# Substitutions in a nanobody against ADP-ribosylation/crystallin J1

The target was bacterial ADP-ribosylation/crystallin J1: MNTTNTKTLYRPVGQAELDLIAASTWRRFPPRLDWQPIFYPVLTEEYAIFIAKQWNTKDPNSGFVGYVLQFDIDADYVQQFPVQNVGGPESLELWVPAEELETFNDQIVGTIQVIYEFRS

The starting nanobody, numbered sequentially along its chain, was: QVQLVESGGGLVQAGGSLRLSCAASGSYFFFKVMGWYRQAPGKQRELVAAISFAGGTKYGDFVKGRFTISRGNAKNTVYLQMNSLSVEDTAVYYCAAGFDFYNTVSFSYWGQGTQVTVSS

The two are predicted to dock like this:
């Protein structure tokens, strides 16, 4: 039995965000832009795959590539963010305020892993 | 497949108002961003307004408080309330939808456009 109480989350990203995460030695997500008030980690692998495959690969600002990231975070900390359903039954995400992202990053356990790569 | 349908365009006298509507169909997921662009003859397409699913808004500098973007209670519906219209607002107005990625907004779906004509 694992003695660490963690929750696994996912995030679809393009090349620019991936490069910044890599530069953080795979430990931190980069800050949001001023008009982007929410950071959206997702709860299901299926939803992350859908976004990366159907959206990031078709987006020039993503470099026409989509990556699915997986990471673990302190389960007690993350409970404060209610699960949001934003479409079908697999479309589950957390809404993390941009100003909370630094603290969110501090609670990540281990490294952020790339688990899928999709190209157009 | 995703389709965006605009409505509410037409002819209006200077100083008047119009309300544009856009509904997206064929998506199982809510778009993270929806917005309006416009293109006048001989000009490049320009952002009028964008709204995130979480409610953050952005307006083109030329709007100067005259227009208000909002989301409807229905999935993937967006409105643009346009007040104090002038002849410079004459353009084709396009609805757009997409995702809010790391350093930009990516609009992947576009409507066919609705003509707004402001007479002096």
């Amino acid at each position: 039995m694992n003695t660490t109480n963690t929750k696994t989350l996912y995030r679809p990203v393009g090349q620019a965000e991936l490069d910044l995460i890599a530069a953080s030695t795979w430990r931190r997500f980069p800050p949001r832009l001023d008009w982007q008030p929410i950071f959206y980690p997702v709860l299901t692998e299926e939803y992350a795959i859908f976004i990366a495959k159907q959206w990031n690969t078709k987006d020039p600002n993503s470099g026409f590539v989509g990556y699915v990231l997986q990471f673990d975070i302190d389960a007690d900390y993350v409970q404060q963010f209610p699960v949001q359903n934003v479409g079908g039954p697999e479309s589950l995400e957390l809404w993390v305020p941009a100003e909370e992202l630094e603290t969110f990053n501090d609670q990540i356990v281990g490294t952020i892993q790339v688990i899928y790569e999709f190209r157009s | 497949q995703v389709q965006l349908v605009e409505s509410g365009g037409g002819l209006v006298q200077a100083g008047g108002s119009l309300r544009l509507s856009c509904a997206a169909s064929g998506s199982y997921f809510f778009f993270k961003v929806m917005g309006w662009y416009r293109q006048a003859p001989g000009k490049q397409r320009e952002l009028v307004a964008a709204i995130s699913f979480a409610g953050g808004t952005k307006y083109g500098d030329f709007v100067k408080g005259r227009f208000t973007i909002s989301r409807g209670n229905a999935k993937n519906t967006v409105y643009l309330q346009m007040n104090s219209l002038s002849v410079e607002d004459t353009a084709v107005y396009y609805c757009a939808a997409g995702f809010d990625f790391y350093n930009t907004v990516s609009f992947s779906y576009w409507g066919q456009g609705t003509q707004v004509t402001v007479s002096s």

All structures and changes in binding described here were predicted, not measured.

## Step 1: Phe101→Leu + Thr104→Pro

The Phe101→Leu + Thr104→Pro variant was predicted to bind about as well as the starting design. In CDR3, Leu101 kept the backbone hydrogen bond to target Gln36 and contact with Asp59, but lost the ring's contacts with Trp55 and Asn56. Pro104 stayed against target Asn61 and added a backbone hydrogen bond to it. Gains and losses may have cancelled, and the starting design remained the current lead.

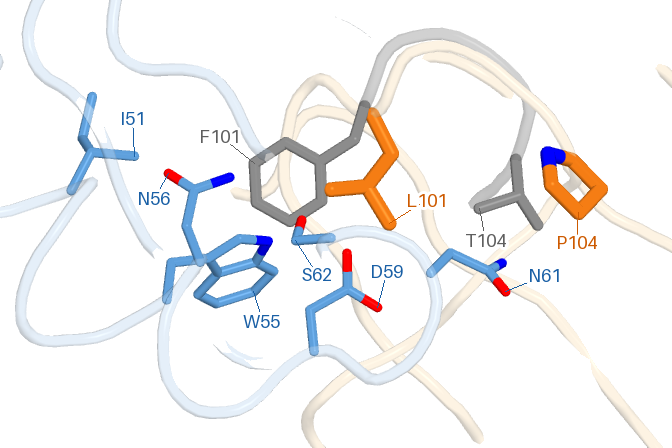
Phe101→Leu + Thr104→Pro near target Trp55, Asn56, Asp59 and Asn61, with old side chains gray, new ones orange and target residues blue. In every panel, a dashed line is a polar contact in that particular model; the text counts only contacts that most of the models share.

## Step 2: Tyr102→Phe

According to the structural model, Tyr102→Phe left binding essentially unaffected. Without its hydroxyl, this CDR3 ring still lay against target Glu17, Leu20 and Pro30, and also reached Ala16, suggesting that the ring itself did the work. The lead was unchanged.

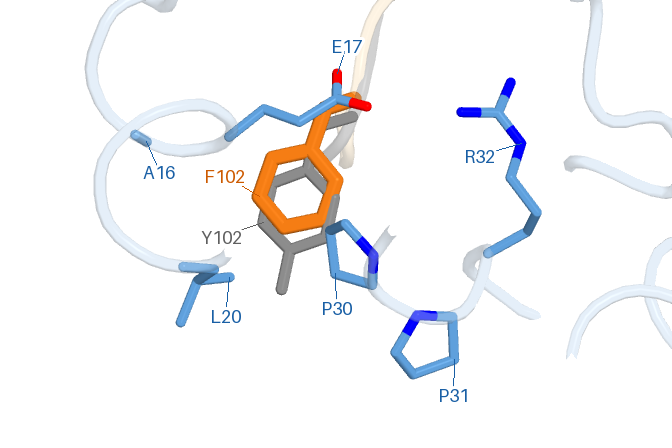
Tyr102→Phe beside target Ala16, Glu17, Leu20 and Pro30.

## Step 3: Tyr109→Phe

Tyr109→Phe rendered predicted binding neither stronger nor weaker. Either ring at this CDR3 position rested on target Trp55, so the hydroxyl seemed dispensable in this background. The lead kept tyrosine.

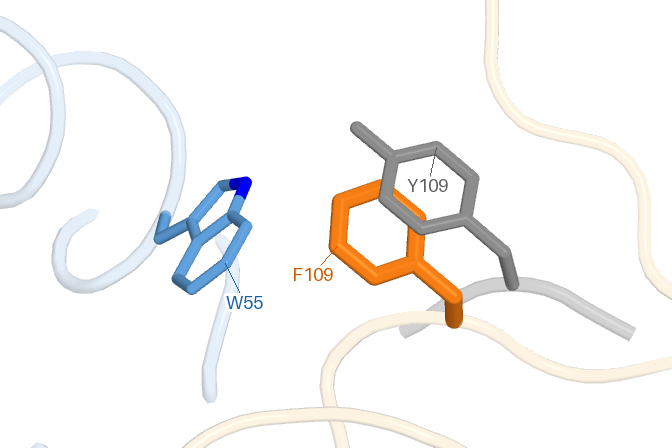
Tyr109→Phe beside target Trp55.

## Step 4: Phe31→Ala

The Phe31→Ala variant was predicted to bind more strongly than the current lead, and replaced it. In CDR1, Phe31 had leaned on target Trp55, which alanine only grazed. Binder Tyr109 gained a hydrogen bond to the backbone of target Gln54 and contact with target Lys58, although binder Phe30 lost its backbone hydrogen bond to target Val86. Removing a bulky ring may have let the binder settle better around Trp55.

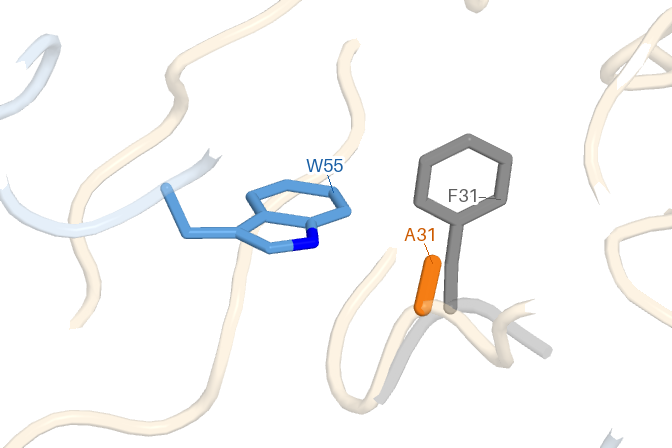
Phe31→Ala next to target Trp55.

## Step 5: Phe29→Glu

After Phe29→Glu, computed binding improved greatly, and the variant became the current lead. In the previous lead, this CDR1 phenylalanine had rested on target Trp55, whereas glutamate merely brushed Val86. Its neighbours gained contacts: binder Phe30 with target Ile51 and Gly87, and binder Ala31 with Trp55. The benefit therefore probably came from a better-seated loop more than from any bond made by the glutamate.

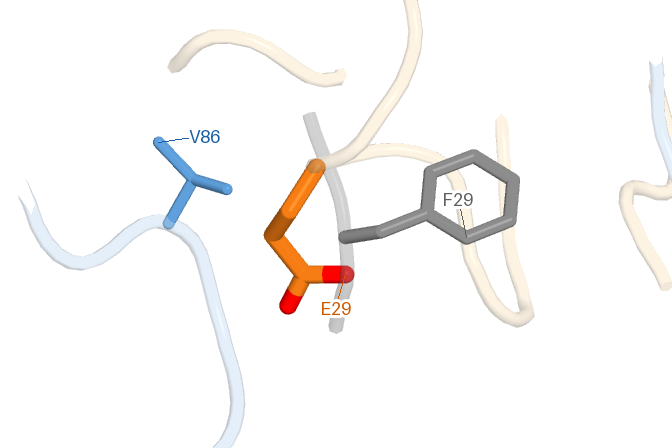
Phe29→Glu near target Val86, with the old binder laid onto the new pose.

## Step 6: Phe101→Gln

In the model, Phe101→Gln appeared to leave the nanobody no better or worse at binding. Glutamine gave up the backbone hydrogen bond to target Gln36 and the packing against Trp55, Asn56 and Asp59, making only glancing contacts. The phenylalanine evidently contributed less than its contacts suggested, but it stayed in the lead.

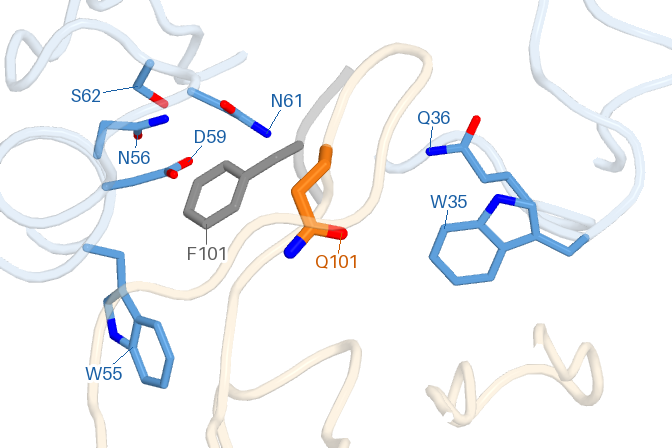
Phe101→Gln among target Gln36, Trp55, Asn56 and Asp59.

## Step 7: Tyr109→Arg

The Tyr109→Arg variant was predicted to be far less able to bind, and was set aside. Arginine preserved the hydrogen bond to the backbone of target Gln54 and the contact with Trp55. However, it put a positive charge near target Lys58, where tyrosine had packed, making repulsion a likely cause.

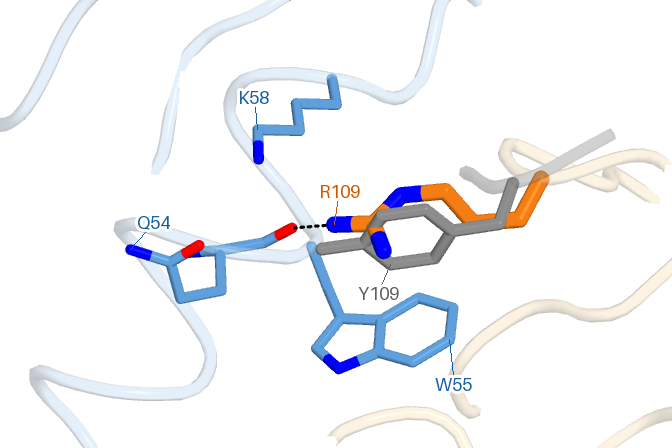
Tyr109→Arg beside target Gln54, Trp55 and Lys58.

## Step 8: Asp100→Phe

According to the model, Asp100→Phe sharply decreased binding. In the current lead, this CDR3 aspartate formed salt bridges with target Arg11 and Arg32. Phenylalanine lay against target Trp35, Gln36 and Tyr40 but could not pair with the arginines. Extra packing apparently could not replace the charge, and aspartate was retained.

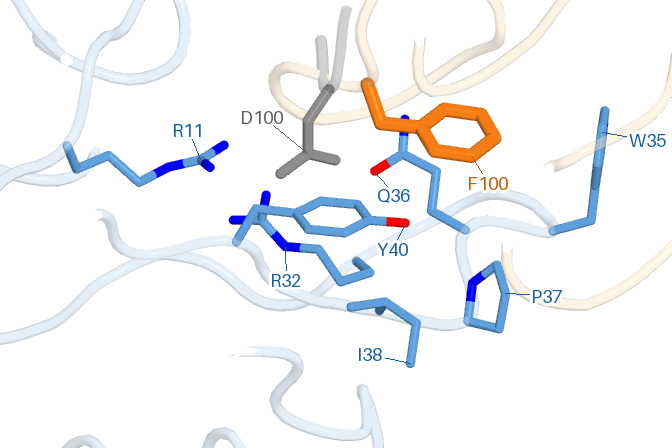
Asp100→Phe among target Arg11, Arg32, Trp35, Gln36 and Tyr40.

## Step 9: Val33→Ala + Ser108→Val

Val33→Ala + Ser108→Val left expected binding about where it was. In CDR1, Ala33 lost valine's contact with target Trp35. In CDR3, Val108 lost serine's hydrogen bond to the backbone of target Trp55, but stayed against Trp55 and Lys58 and reached Asp59. New hydrogen bonds elsewhere, to target Trp35 and Gln36, may have compensated. Neither substitution was carried forward.

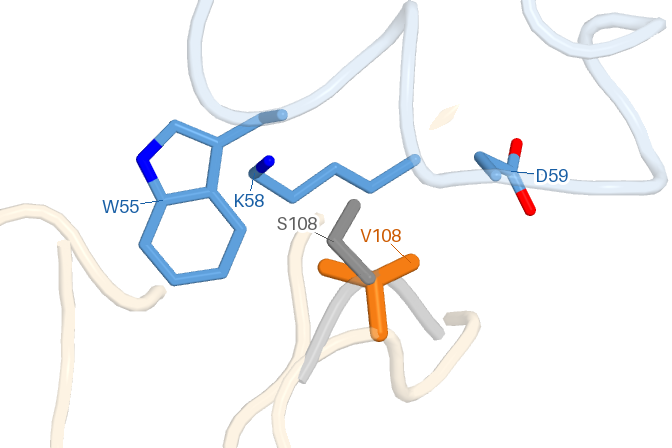
Ser108→Val beside target Trp55, Lys58 and Asp59.

## Step 10: Gly98→Glu

The Gly98→Glu variant was predicted to associate with the target far less readily than the current lead, and was dropped. This CDR3 glycine had only skimmed target Trp55. The variant could not be placed reliably, so no contacts explain the result, though a long, charged side chain may simply have lacked room.

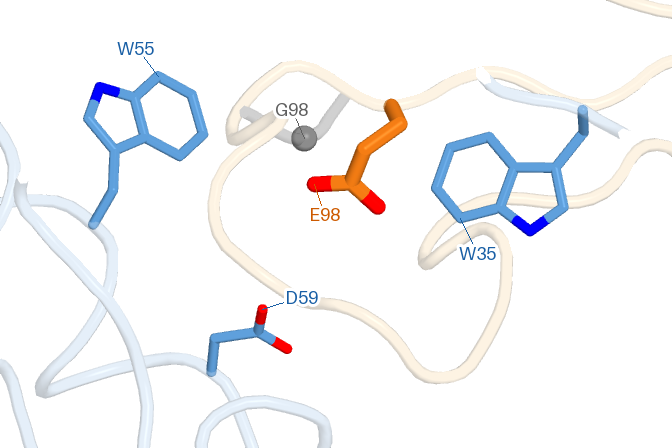
Gly98→Glu near target Trp35, Trp55 and Asp59.

## Step 11: Lys32→Asn + Asn103→Leu

After Lys32→Asn + Asn103→Leu, predicted binding deteriorated severely, and the lead stood. Lys32 in CDR1 had lain on target Tyr40 and formed a salt bridge with Glu93, while Asn103 in CDR3 had scarcely met target Leu33 and Gln36. Losing the salt bridge is a plausible cause, but the variant had no trustworthy pose and neither substitution was tried alone.

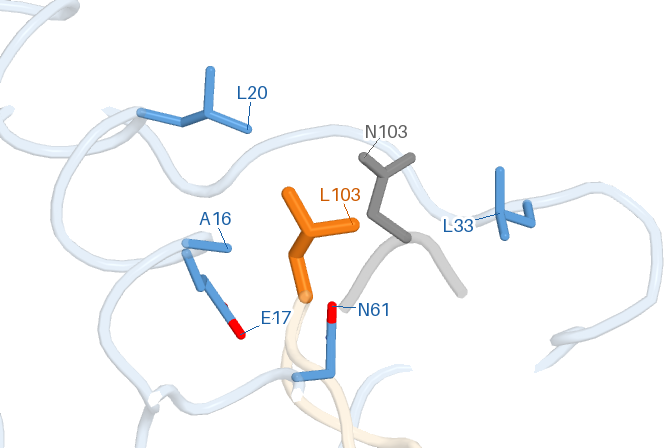
Asn103→Leu near target Leu33 and Asn61, with the variant laid onto the earlier design's pose.

## Step 12: Ala31→Ile

In the model, Ala31→Ile appeared to make the nanobody much worse at binding, so alanine stayed. Despite its size, isoleucine made less contact with target Trp55, and neighbouring binder Phe30 came away from target Val86 and Gly87. Together with step 4, this suggested that a small residue at position 31 let CDR1 fit best.

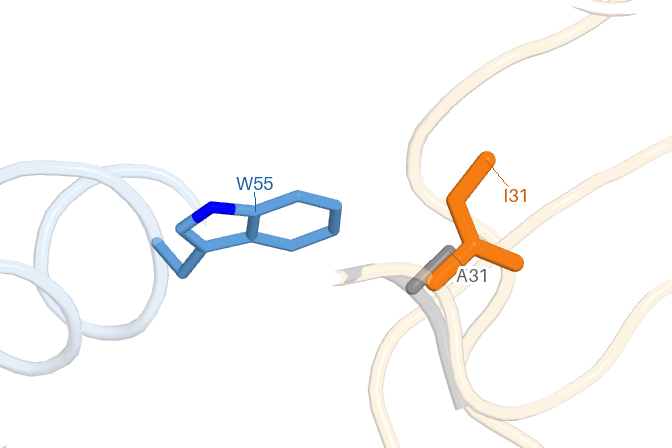
Ala31→Ile next to target Trp55.

## Step 13: Thr104→Tyr

The Thr104→Tyr variant was expected to be much less able to bind, and was not kept. Tyrosine retained contact with target Asn61 and added hydrogen bonds to Asp59, Ser62 and the nearby backbone. Elsewhere, binder Asp100 lost its salt bridge to target Arg11, and binder Ala97 left Trp55. Accommodating the ring may have cost more than the new bonds returned.

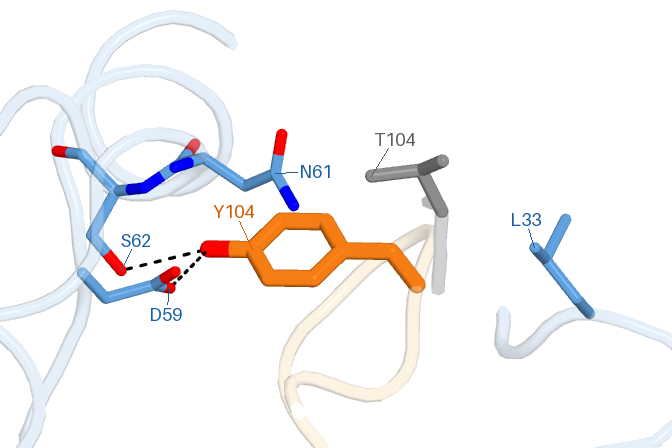
Thr104→Tyr among target Leu33, Asp59, Asn61 and Ser62.

## Step 14: Asp100→Glu

According to the structural model, Asp100→Glu greatly decreased binding. Glutamate carried the same charge, yet it rested on target Gln36 and lost the salt bridges to Arg11 and Arg32. The site seemed to require aspartate's shorter reach as well as its charge, and the lead was unchanged.

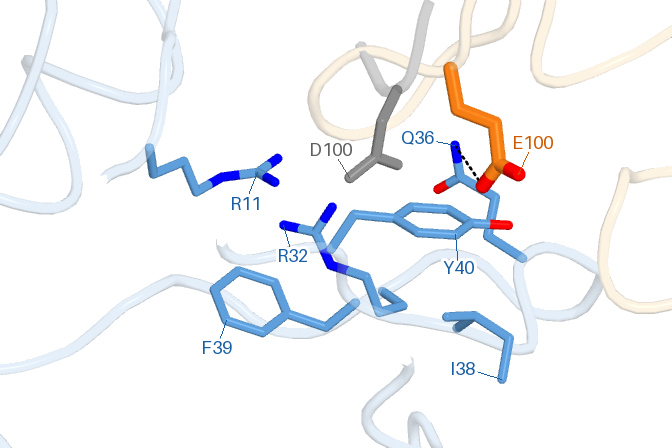
Asp100→Glu among target Arg11, Arg32, Gln36 and Tyr40.

## Step 15: Ser52→Thr + Ser106→Arg

Ser52→Thr + Ser106→Arg rendered predicted binding far weaker, and the pair was discarded. Thr52 in CDR2 lost serine's contact with target Trp35. Arg106 in CDR3 formed a salt bridge with target Asp59 but gave up serine's hydrogen bond to the Asn61 backbone. Binder Phe30 also left target Ile51 and Val86, suggesting a wider shift that could not be assigned to either substitution.

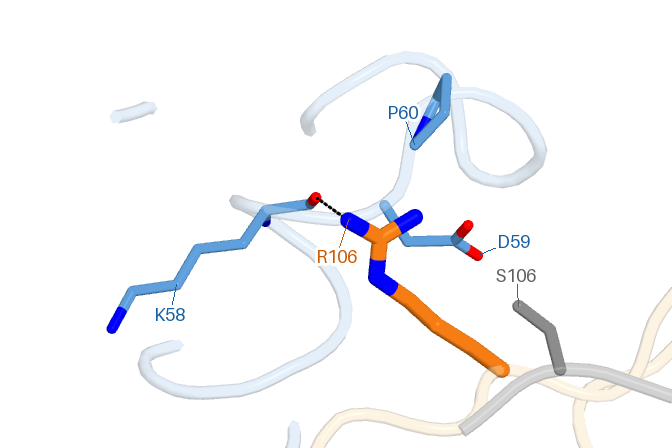
Ser106→Arg near target Lys58, Asp59 and Pro60, with the old binder laid onto the new pose.

## Step 16: Phe101→Asn + Tyr102→Phe

The Phe101→Asn + Tyr102→Phe variant was predicted to bind more strongly and became the current lead. Asn101 kept the backbone hydrogen bond to target Gln36 and exchanged aromatic packing for hydrogen bonds to Asp59 and Asn61. Phe102 held the same contacts with target Ala16, Glu17, Leu20 and Pro30, but lost a backbone hydrogen bond to Asn61. Asparagine plausibly suited its polar surroundings, but it was never tried alone and step 2 used a different background, so the gain belonged to the pair.

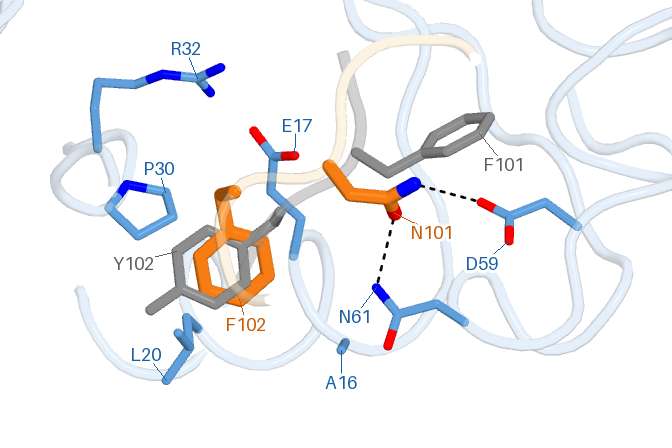
Phe101→Asn + Tyr102→Phe among target Glu17, Leu20, Pro30, Asp59 and Asn61.

## Step 17: Lys58→Thr + Asp100→Ile

After Lys58→Thr + Asp100→Ile in the binder, modelled binding deteriorated greatly, and neither was kept. Thr58 in CDR2 touched target Trp35, as lysine had. Ile100 lay against target Gln36 without the salt bridges to Arg11 and Arg32. That loss echoed steps 8 and 14, although a contribution from Thr58 could not be excluded.

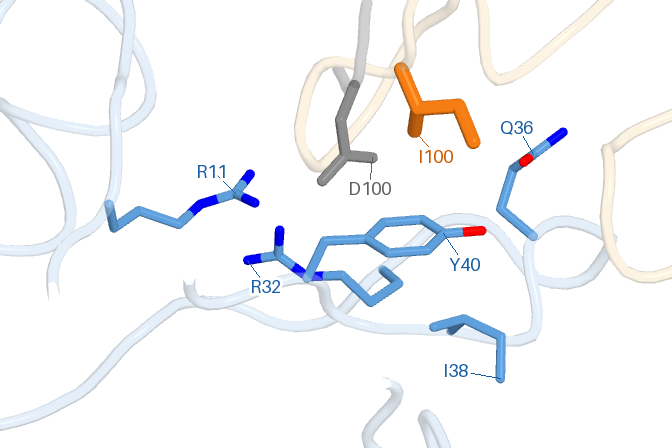
Asp100→Ile among target Arg11, Arg32, Gln36 and Tyr40.

## Step 18: Phe53→Ile

In the model, Phe53→Ile appeared to make little difference to binding. Isoleucine at this CDR2 position covered target Tyr40 and Trp95 as phenylalanine had, suggesting that hydrophobic bulk sufficed without a ring. The lead kept phenylalanine.

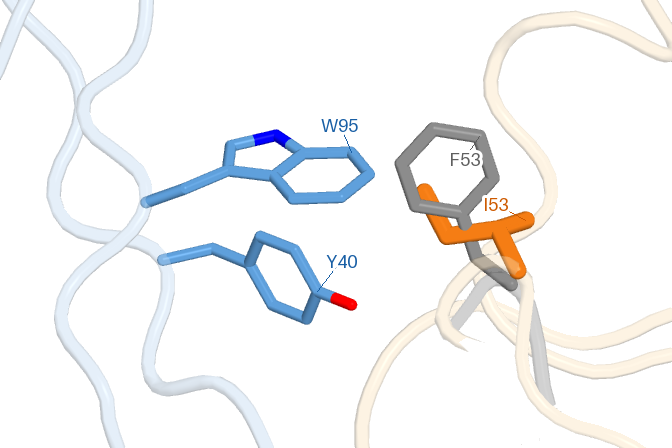
Phe53→Ile beside target Tyr40 and Trp95.

## The resulting design

The best design carried Phe29→Glu + Phe31→Ala + Phe101→Asn + Tyr102→Phe. It had a confidently modelled interface and was predicted to bind far better than the start.

Its sequence was: QVQLVESGGGLVQAGGSLRLSCAASGSYEFAKVMGWYRQAPGKQRELVAAISFAGGTKYGDFVKGRFTISRGNAKNTVYLQMNSLSVEDTAVYYCAAGFDNFNTVSFSYWGQGTQVTVSS

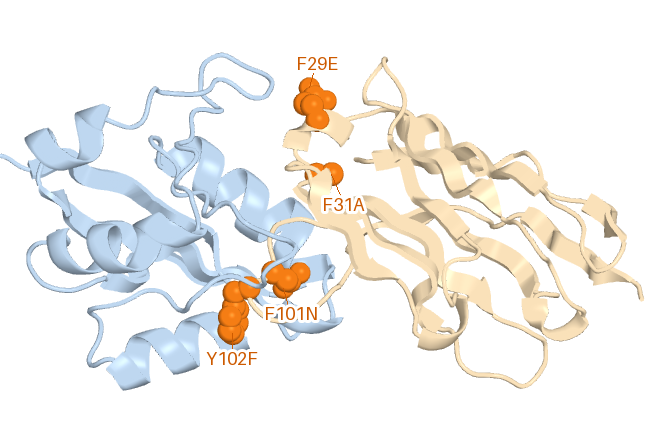
The whole final complex, with the target pale blue, the binder pale orange and side chains that differ from the start as orange spheres.

## What this target wants from a binder

The predictions favored aspartate at binder position 100, paired with target Arg11 and Arg32; even glutamate could not stand in. Binder Lys32, opposite target Glu93, also looked worth preserving, though the evidence came from a double substitution.

In CDR1, they favored glutamate over phenylalanine at 29 and a small residue at 31, with Phe30 spread across target Tyr47, Phe50, Ile51 and Val86. Binder Phe99 and Tyr109 helped surround target Trp55. An aromatic ring at 102 suited target Leu20 and Pro30, and either hydrophobic residue tried at 53 suited Tyr40 and Trp95. Facing target Asp59 and Asn61, the best design used compact polar residues: Asn101, Thr104 and Ser106.

The predictions argued against bulk at binder position 31, glutamate at 98, tyrosine at 104 and a positive charge at 109. They also disfavored variants that gained local hydrogen bonds or salt bridges while disturbing the contacts of binder Asp100 and Phe30.